Side-chain chemistry of a minibinder against a DUF2513 domain-containing protein

A binding site built largely from β-strands poses a mixed chemical problem: a partner must cover its nonpolar patches while accommodating the backbone groups, polar side chains and charges among them. The target here, a DUF2513 domain-containing protein from Lactiplantibacillus plantarum, presents such a site, flanked by a helix and by loops. The binder is a 66-residue minibinder that approaches it with two helices. All structures and binding outcomes described here are computed, not measured.

Target sequence: MELNHELIRSLLLFVESNDSLLGVSDDQLRDFVKKQNVSYEQLTYVIRRLEEKDLINAYIQTGSNIVVDMSINSLTFDGHAYLDNIRDPEVWKKTKSVTSKLASVSMDIAVKVASNVVIKMLGLD

Starting binder sequence: VSFAELLARFNELFEQLKAIRKRIDRAEADLAVGVPGAAERLRRLRERQARVSAEKARVTARIRAQ

Folding the sequences together gives this model.
């Protein structure tokens, strides 16, 4: 499954907007996928990749080879840092422009490209 | 039991579930390559996951009732 970076940006914004000390529940995530017009399986794939890159604190419960529950407690330090970079429309536009040259883009590459875009825009290179 | 105690319990259970998930991932990988005992280990881990998840749900309900 190809990593959907637009969905990732929307998800991180959604998690950040949540004020609950209990994080984002499975019910909220199911509503989120309906609003984004994506499958729960597509969201699960994104959450696994974000967890592997340590951008979110998440929990996934499986049973009989299916996901039965998911929640996201918070963004990590690195998750906040990535989101802060890509929330800016100009950074995001440039990040997409650079990454669109690749057949597929990992979370690791996306994070590095976004950071580099910010560095260039600030003249720190 | 205070709100602060319930919230601390919620966070503890969340961390336990994360740890159980990592152990389940390892047991699933072992099962795929035929490590003896992996299936039983996976079964026990899934049972523990279900118990901890149920406790987290009960704590969550108590927090929301406050």
């Amino acid at each position: 499954m190809e990593l959907n970076h637009e969905l990732i940006r929307s998800l991180l914004l959604f998690v950040e907007s949540n004020d609950s000390l209990l994080g984002v529940s499975d019910d909220q995530l199911r509503d989120f996928v309906k609003k984004q017009n994506v499958s729960y399986e597509q969201l699960t794939y994104v959450i696994r990749r974000l967890e592997e890159k340590d951008l979110i604190n998440a929990y996934i419960q499986t049973g009989s080879n299916i996901v039965v529950d998911m929640s996201i407690n918070s963004l990590t330090f690195d998750g906040h840092a990535y989101l802060d970079n890509i929330r800016d429309p100009e950074v995001w536009k440039k990040t997409k422009s650079v990454t669109s040259k690749l057949a597929s883009v990992s979370m690791d590459i996306a994070v590095k490209v976004a950071s580099n875009v910010v560095i260039k825009m600030l003249g720190l290179d | 039991v205070s709100f602060a105690e319930l919230l601390a319990r919620f966070n503890e259970l969340f961390e336990q579930l994360k740890a159980i998930r990592k152990r389940i991932d390892r047991a699933e990988a072992d099962l795929a390559v035929g490590v003896p005992g992996a299936a039983e280990r996976l079964r026990r881990l899934r049972e523990r996951q279900a118990r901890v998840s149920a406790e987290k749900a009960r704590v969550t309900a108590r927090i929301r009732a406050q």

In the starting model, the binder's first helix runs from target loop residues Leu21 and Leu22, across the strand bearing Asn57 to Thr62, to target Arg48. The second helix touches target Gln61 and Leu22. Each design places one mutation in the working design, the best binder up to that point, and is compared with it.

Design 1. The mutation p.Phe10Ile replaces a first-helix ring that rests on target Leu22. The model suggests that it hinders recognition of the target. No reliable bound arrangement emerges, so new contacts cannot be assigned. Isoleucine is also hydrophobic, but its shorter, branched shape may cover the leucine less well.

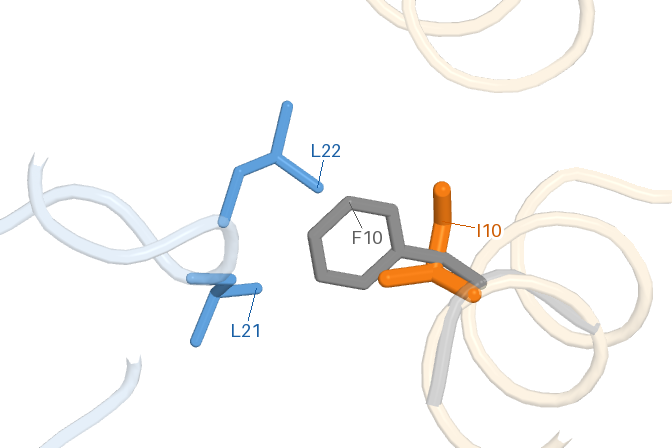
The p.Phe10Ile variant laid onto the earlier pose near target Leu21 and Leu22, with the old side chain gray, the new one orange and target residues blue. Here and below, any dashes link polar atoms that lie close in one sampled model; only those that persist from model to model count as bonds in the text.

Design 2. Binder Phe14, also in the first helix, lies against target Asn57, Ala58, Tyr59 and Asn73. Were the binder to take on p.Phe14Trp, the predicted result would be reduced binding. The variant cannot be placed with confidence. Tryptophan preserves aromatic character, so its larger ring system may fit this strand surface poorly.

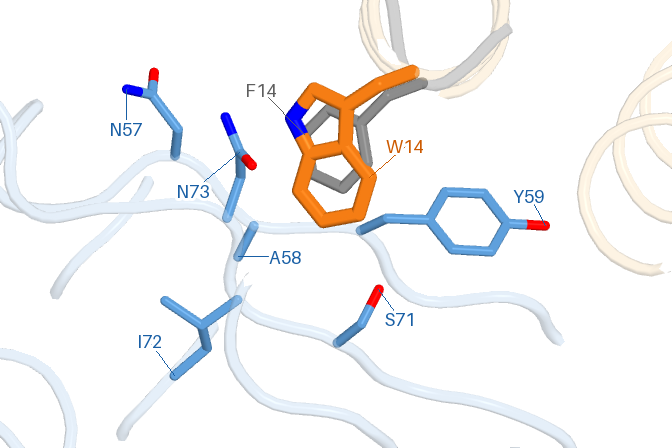
The p.Phe14Trp mutation with target Asn57, Ala58, Tyr59, Ser71, Ile72 and Asn73.

Design 3. With p.Phe14Lys, a flexible, positively charged chain replaces the same ring over target Asn57, Ala58, Tyr59 and Asn73. The expected effect on affinity is detrimental, and the binding geometry is again uncertain. Lysine offers no flat face, and partly burying its charge would probably be costly.

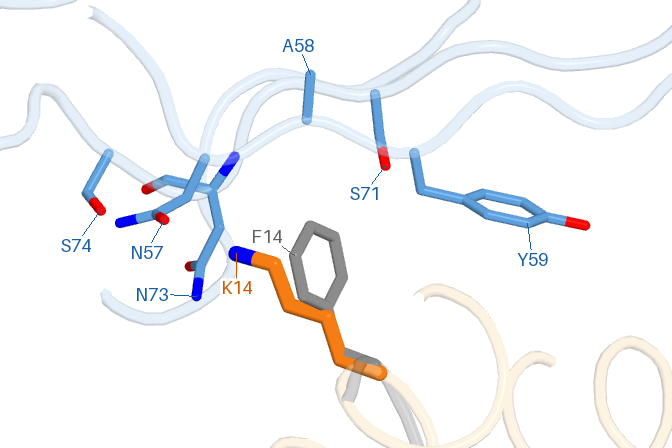
The p.Phe14Lys variant laid onto the earlier pose near target Asn57, Ala58, Tyr59, Ser71, Asn73 and Ser74.

Design 4. The mutation p.Phe14Thr puts a small polar residue where the ring meets those four target residues. On this prediction, it would make binding weaker. No dependable complex is obtained, and threonine plausibly leaves much of the patch uncovered.

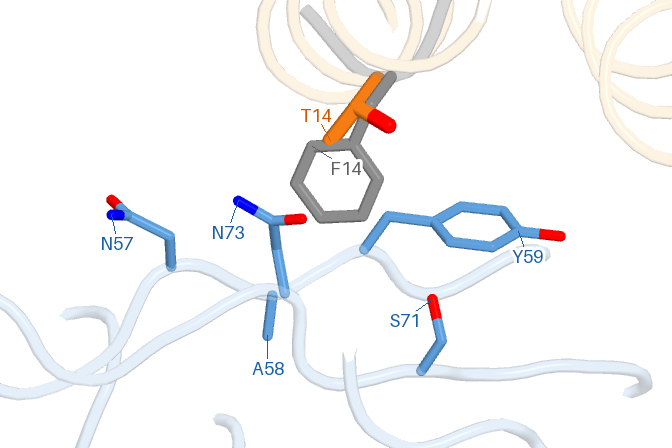
The p.Phe14Thr mutation with target Asn57, Ala58, Tyr59, Ser71 and Asn73.

Design 5. Binder Arg21, farther along the first helix, contacts target Ile60 and hydrogen-bonds to Thr62, while lying near the positive charge of target Arg48. The p.Arg21Ser variant is predicted to bind better and becomes the working design. Serine hydrogen-bonds to the backbone of target Ile60. Elsewhere, binder Phe14 reaches target Ser71, binder Lys22 forms a salt bridge with target Glu51, and binder Lys56 hydrogen-bonds to target Tyr59. Relief of charge repulsion, together with the backbone bond, probably lets the binder seat more favorably.

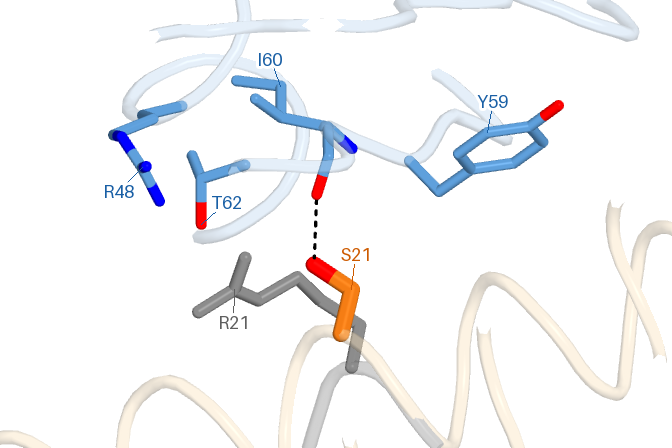
The p.Arg21Ser mutation with target Arg48, Tyr59, Ile60 and Thr62.

Design 6. The mutation p.Ser21Gln lengthens the residue that now bonds to the target Ile60 backbone. Predicted binding is judged equivalent, and serine stays. Glutamine lies against target Gln61 and hydrogen-bonds to both the backbone and side chain of Thr62. Binder Asn11, Glu15 and Lys18 gain contacts, while Phe14, Lys22 and Ser53 each lose one, including the salt bridge to target Glu51. These exchanges appear to balance.

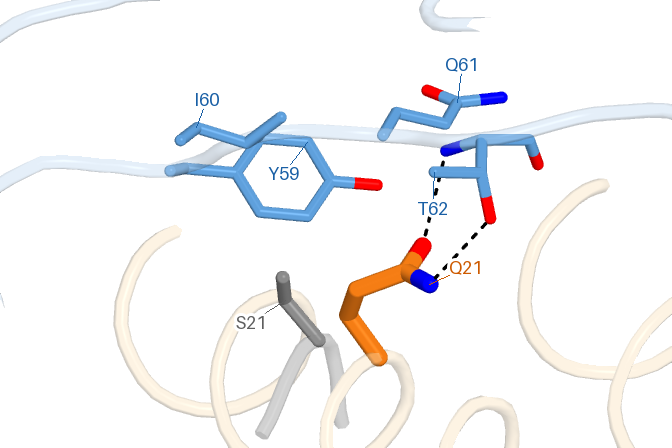
The p.Ser21Gln mutation with target Tyr59, Ile60, Gln61 and Thr62.

Design 7. In p.Phe10Gln, an amide replaces the binder ring resting on target Leu22. The model suggests that this severely hinders recognition, and it finds no convincing placement. A leucine side chain offers the amide no hydrogen-bonding partner. Together with the isoleucine result, this suggests a need for a broad nonpolar face.

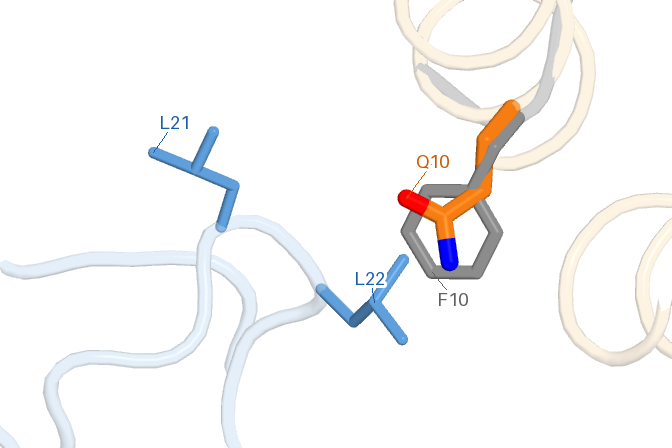
The p.Phe10Gln mutation with target Leu21 and Leu22.

Design 8. Binder Phe3, at the start of the first helix, sits against target Leu21. Were it changed by p.Phe3Tyr, binding would be expected to stay about the same, so phenylalanine is retained. The tyrosine only grazes the leucine, which suggests that close packing at this edge matters little.

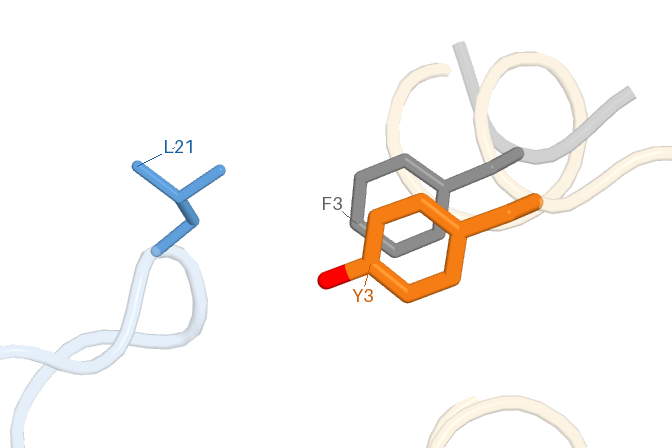
The p.Phe3Tyr mutation with target Leu21.

Design 9. The mutation p.Ile63Leu alters a second-helix residue in contact with target Leu22. No appreciable effect on affinity is expected, and the change is not adopted. Leucine keeps the contact, presumably because either isomer supplies enough hydrocarbon surface.

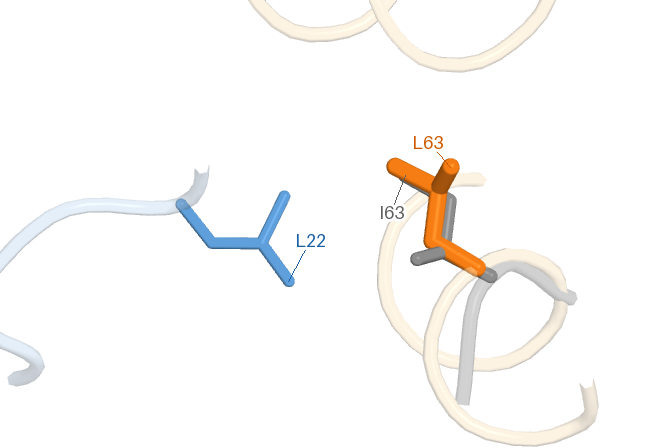
The p.Ile63Leu mutation with target Leu22.

Design 10. The mutation p.Phe14Thr is now made in the Ser21 background, where the ring touches target Ser71 as well as Asn57, Ala58, Tyr59 and Asn73. On this prediction, binding would be far weaker. The complex is again poorly defined, so the gain at binder position 21 seems unable to compensate for the missing ring.

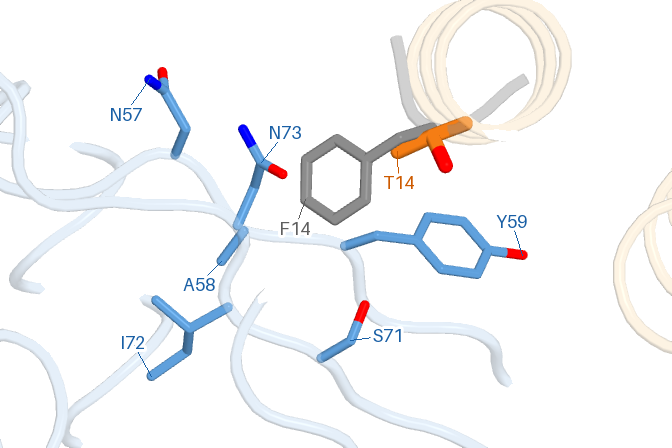
The p.Phe14Thr mutation with target Asn57, Ala58, Tyr59, Ser71, Ile72 and Asn73.

Design 11. The mutation p.Ser21Glu places a carboxylate where the binder's hydroxyl bonds to the target Ile60 backbone. This variant is predicted to bind worse. Glutamate rests on Ile60 without that hydrogen bond, and the binder loses its Phe14 contact with target Ser71, its Lys22 salt bridge and its Lys56 hydrogen bond. Since similarly sized glutamine is tolerated, the likely difficulty is a charged group that cannot donate a hydrogen bond.

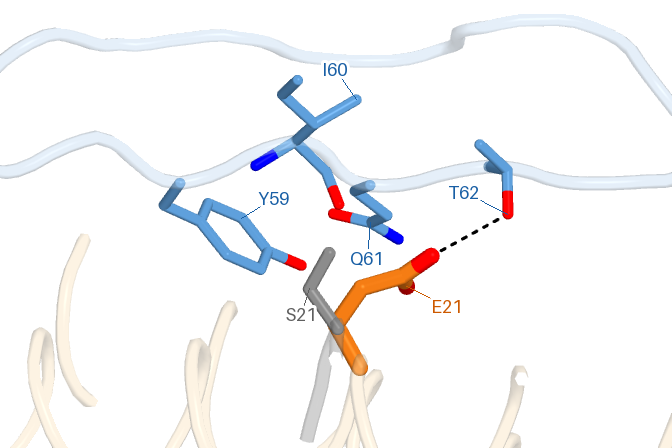
The p.Ser21Glu mutation with target Tyr59, Ile60, Gln61 and Thr62.

Design 12. Binder Gln49, in the second helix, leans on target Gln61. The p.Gln49Glu variant is judged equivalent in predicted binding and is not carried forward. Glutamate hydrogen-bonds to target Tyr59, which binder Ser21 now also touches. The hydrogen bonds from binder Ser53 to target Gln61 and from binder Lys56 to target Tyr59 disappear, as does the Phe14 contact with target Ser71. The losses apparently offset the gains.

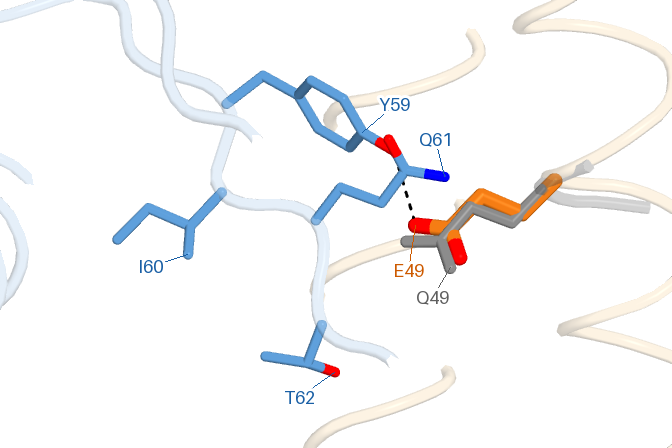
The p.Gln49Glu mutation with target Tyr59, Ile60, Gln61 and Thr62.

Design 13. The mutation p.Lys56Arg keeps the charge of a second-helix residue that lies along target Tyr59 and hydrogen-bonds to it. The model suggests that it hinders recognition. Arginine still touches the tyrosine but bonds to target Ser71 instead, and binder Phe14 loses contact with that serine. The bulkier guanidinium may intrude beside the ring, although the contacts alone do not settle the cause.

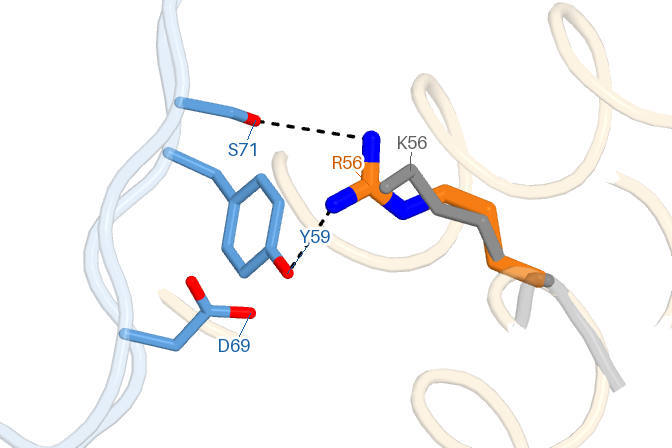
The p.Lys56Arg mutation with target Tyr59, Asp69 and Ser71.

Design 14. Binder Leu17, in the first helix, makes a nonpolar contact with target Tyr59. Were the binder to take on p.Leu17Lys, the predicted result would be improved binding, and the mutation joins Ser21 in the working design. Lysine keeps the tyrosine contact while adding a hydrogen bond to target Gln61 and a salt bridge to target Asp69. Binder Glu15 also bonds to target Asn57. The likely advantage is that lysine's methylene chain does the leucine's work while its amine reaches polar partners beyond.

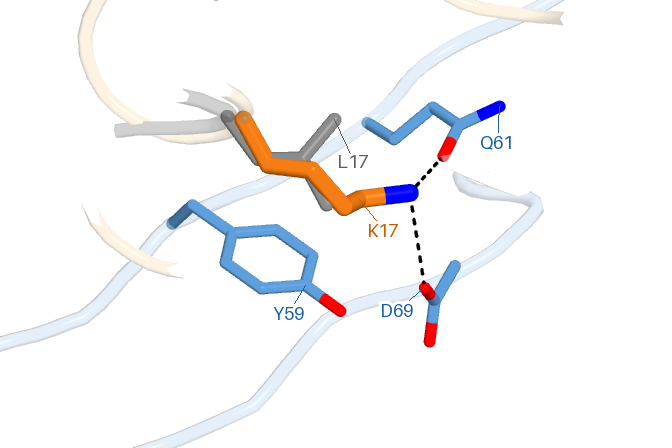
The p.Leu17Lys mutation with target Tyr59, Gln61 and Asp69.

Design 15. The mutation p.Lys22Arg changes the first-helix residue paired with target Glu51. Essentially no effect on affinity is expected, and lysine remains. Arginine preserves the salt bridge, and binder Lys18 gains a contact with target Ala58. Either positive group seems adequate here.

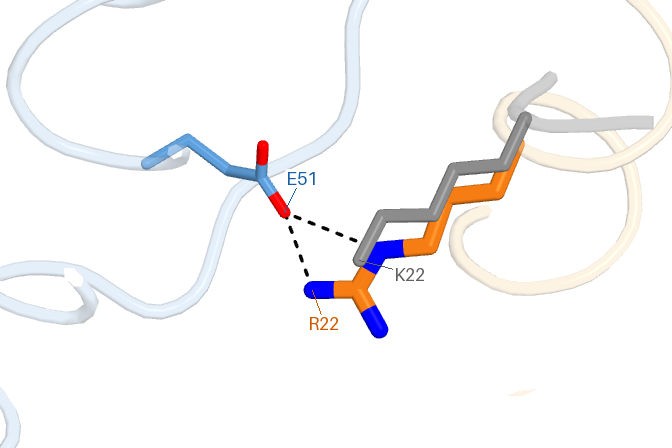
The p.Lys22Arg mutation with target Glu51.

Design 16. The mutation p.Phe14Ser substitutes a small hydroxyl side chain for the ring spanning target Asn57, Ala58, Tyr59, Ser71 and Asn73. On this prediction, it would make binding much weaker, and no trustworthy bound structure results. Taken with tryptophan, lysine and threonine, this suggests that the patch selects for both the size and the flat nonpolar shape of phenylalanine.

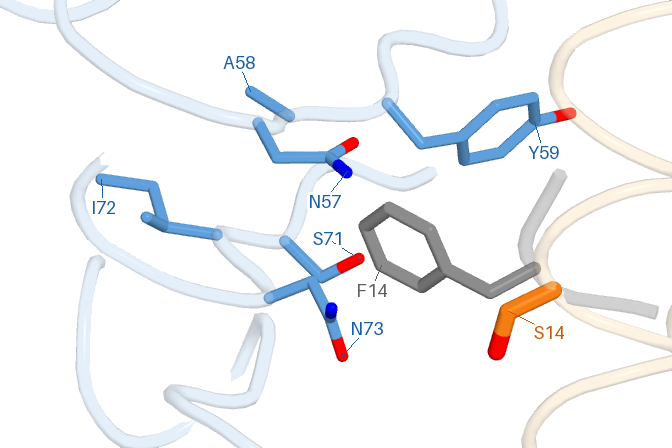
The p.Phe14Ser mutation with target Asn57, Ala58, Tyr59, Ser71, Ile72 and Asn73.

Design 17. Binder Ile24, in the first helix, has no persistent contact with the target. The p.Ile24Gln variant is predicted to bind better and becomes the working design. Glutamine hydrogen-bonds to the backbone of target Thr62, binder Glu28 also bonds to that threonine, and binder Lys18 settles against target Glu51 and Tyr59. In the second helix, Arg46 loses its bond to the target Thr62 backbone, Ser53 its bond to target Gln61, and Lys56 its packing against target Tyr59. Extending the first helix's hydrogen bonding along the strand probably outweighs these losses.

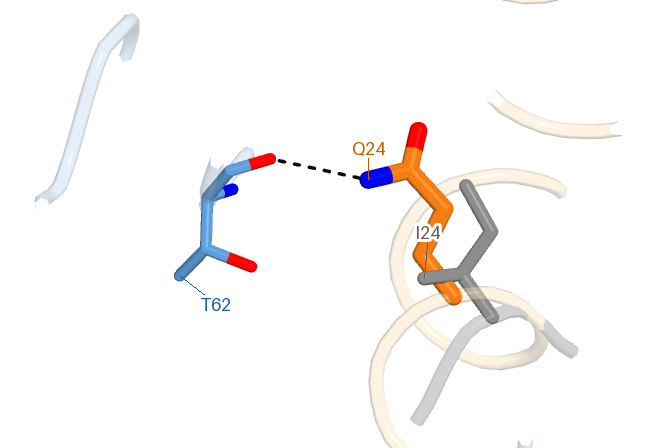
The p.Ile24Gln mutation with target Thr62.

The best design overall thus carries p.Leu17Lys, p.Arg21Ser and p.Ile24Gln. It is predicted to bind far better than the starting binder, with a confidently modelled interface.

Final binder sequence: VSFAELLARFNELFEQKKAISKRQDRAEADLAVGVPGAAERLRRLRERQARVSAEKARVTARIRAQ

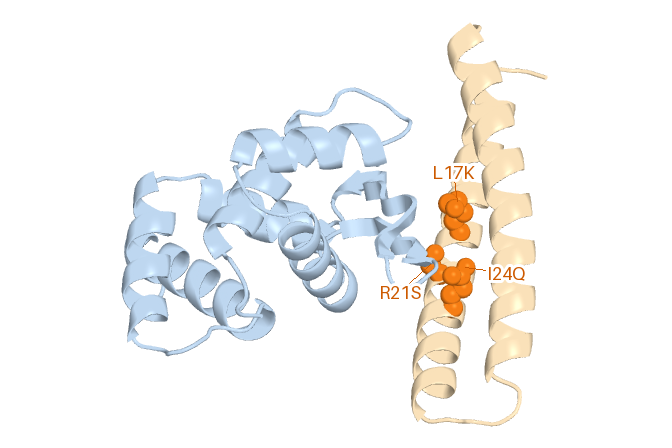
The final complex, with the target pale blue, the binder pale orange and the side chains that differ from the start as orange spheres.

For this target, the predictions favor a helix carried by two phenylalanines: binder Phe10 on target Leu22, and binder Phe14 on the strand surface around target Tyr59. Beyond these, they favor polar groups with specific partners: a lysine at binder position 17 that crosses target Tyr59 to reach Asp69, a neutral hydrogen-bonding residue such as serine or glutamine at 21, and a glutamine at 24 for the target Thr62 backbone. Binder Lys18 and Lys22 complement target Glu51, and binder Asp25 pairs with target Arg48, though the need for these charges is untested. Conservative exchanges appear tolerated at binder positions 3, 22, 49 and 63. The predictions disfavor every tested replacement of the two central rings, arginine or glutamate at position 21, and arginine in place of Lys56.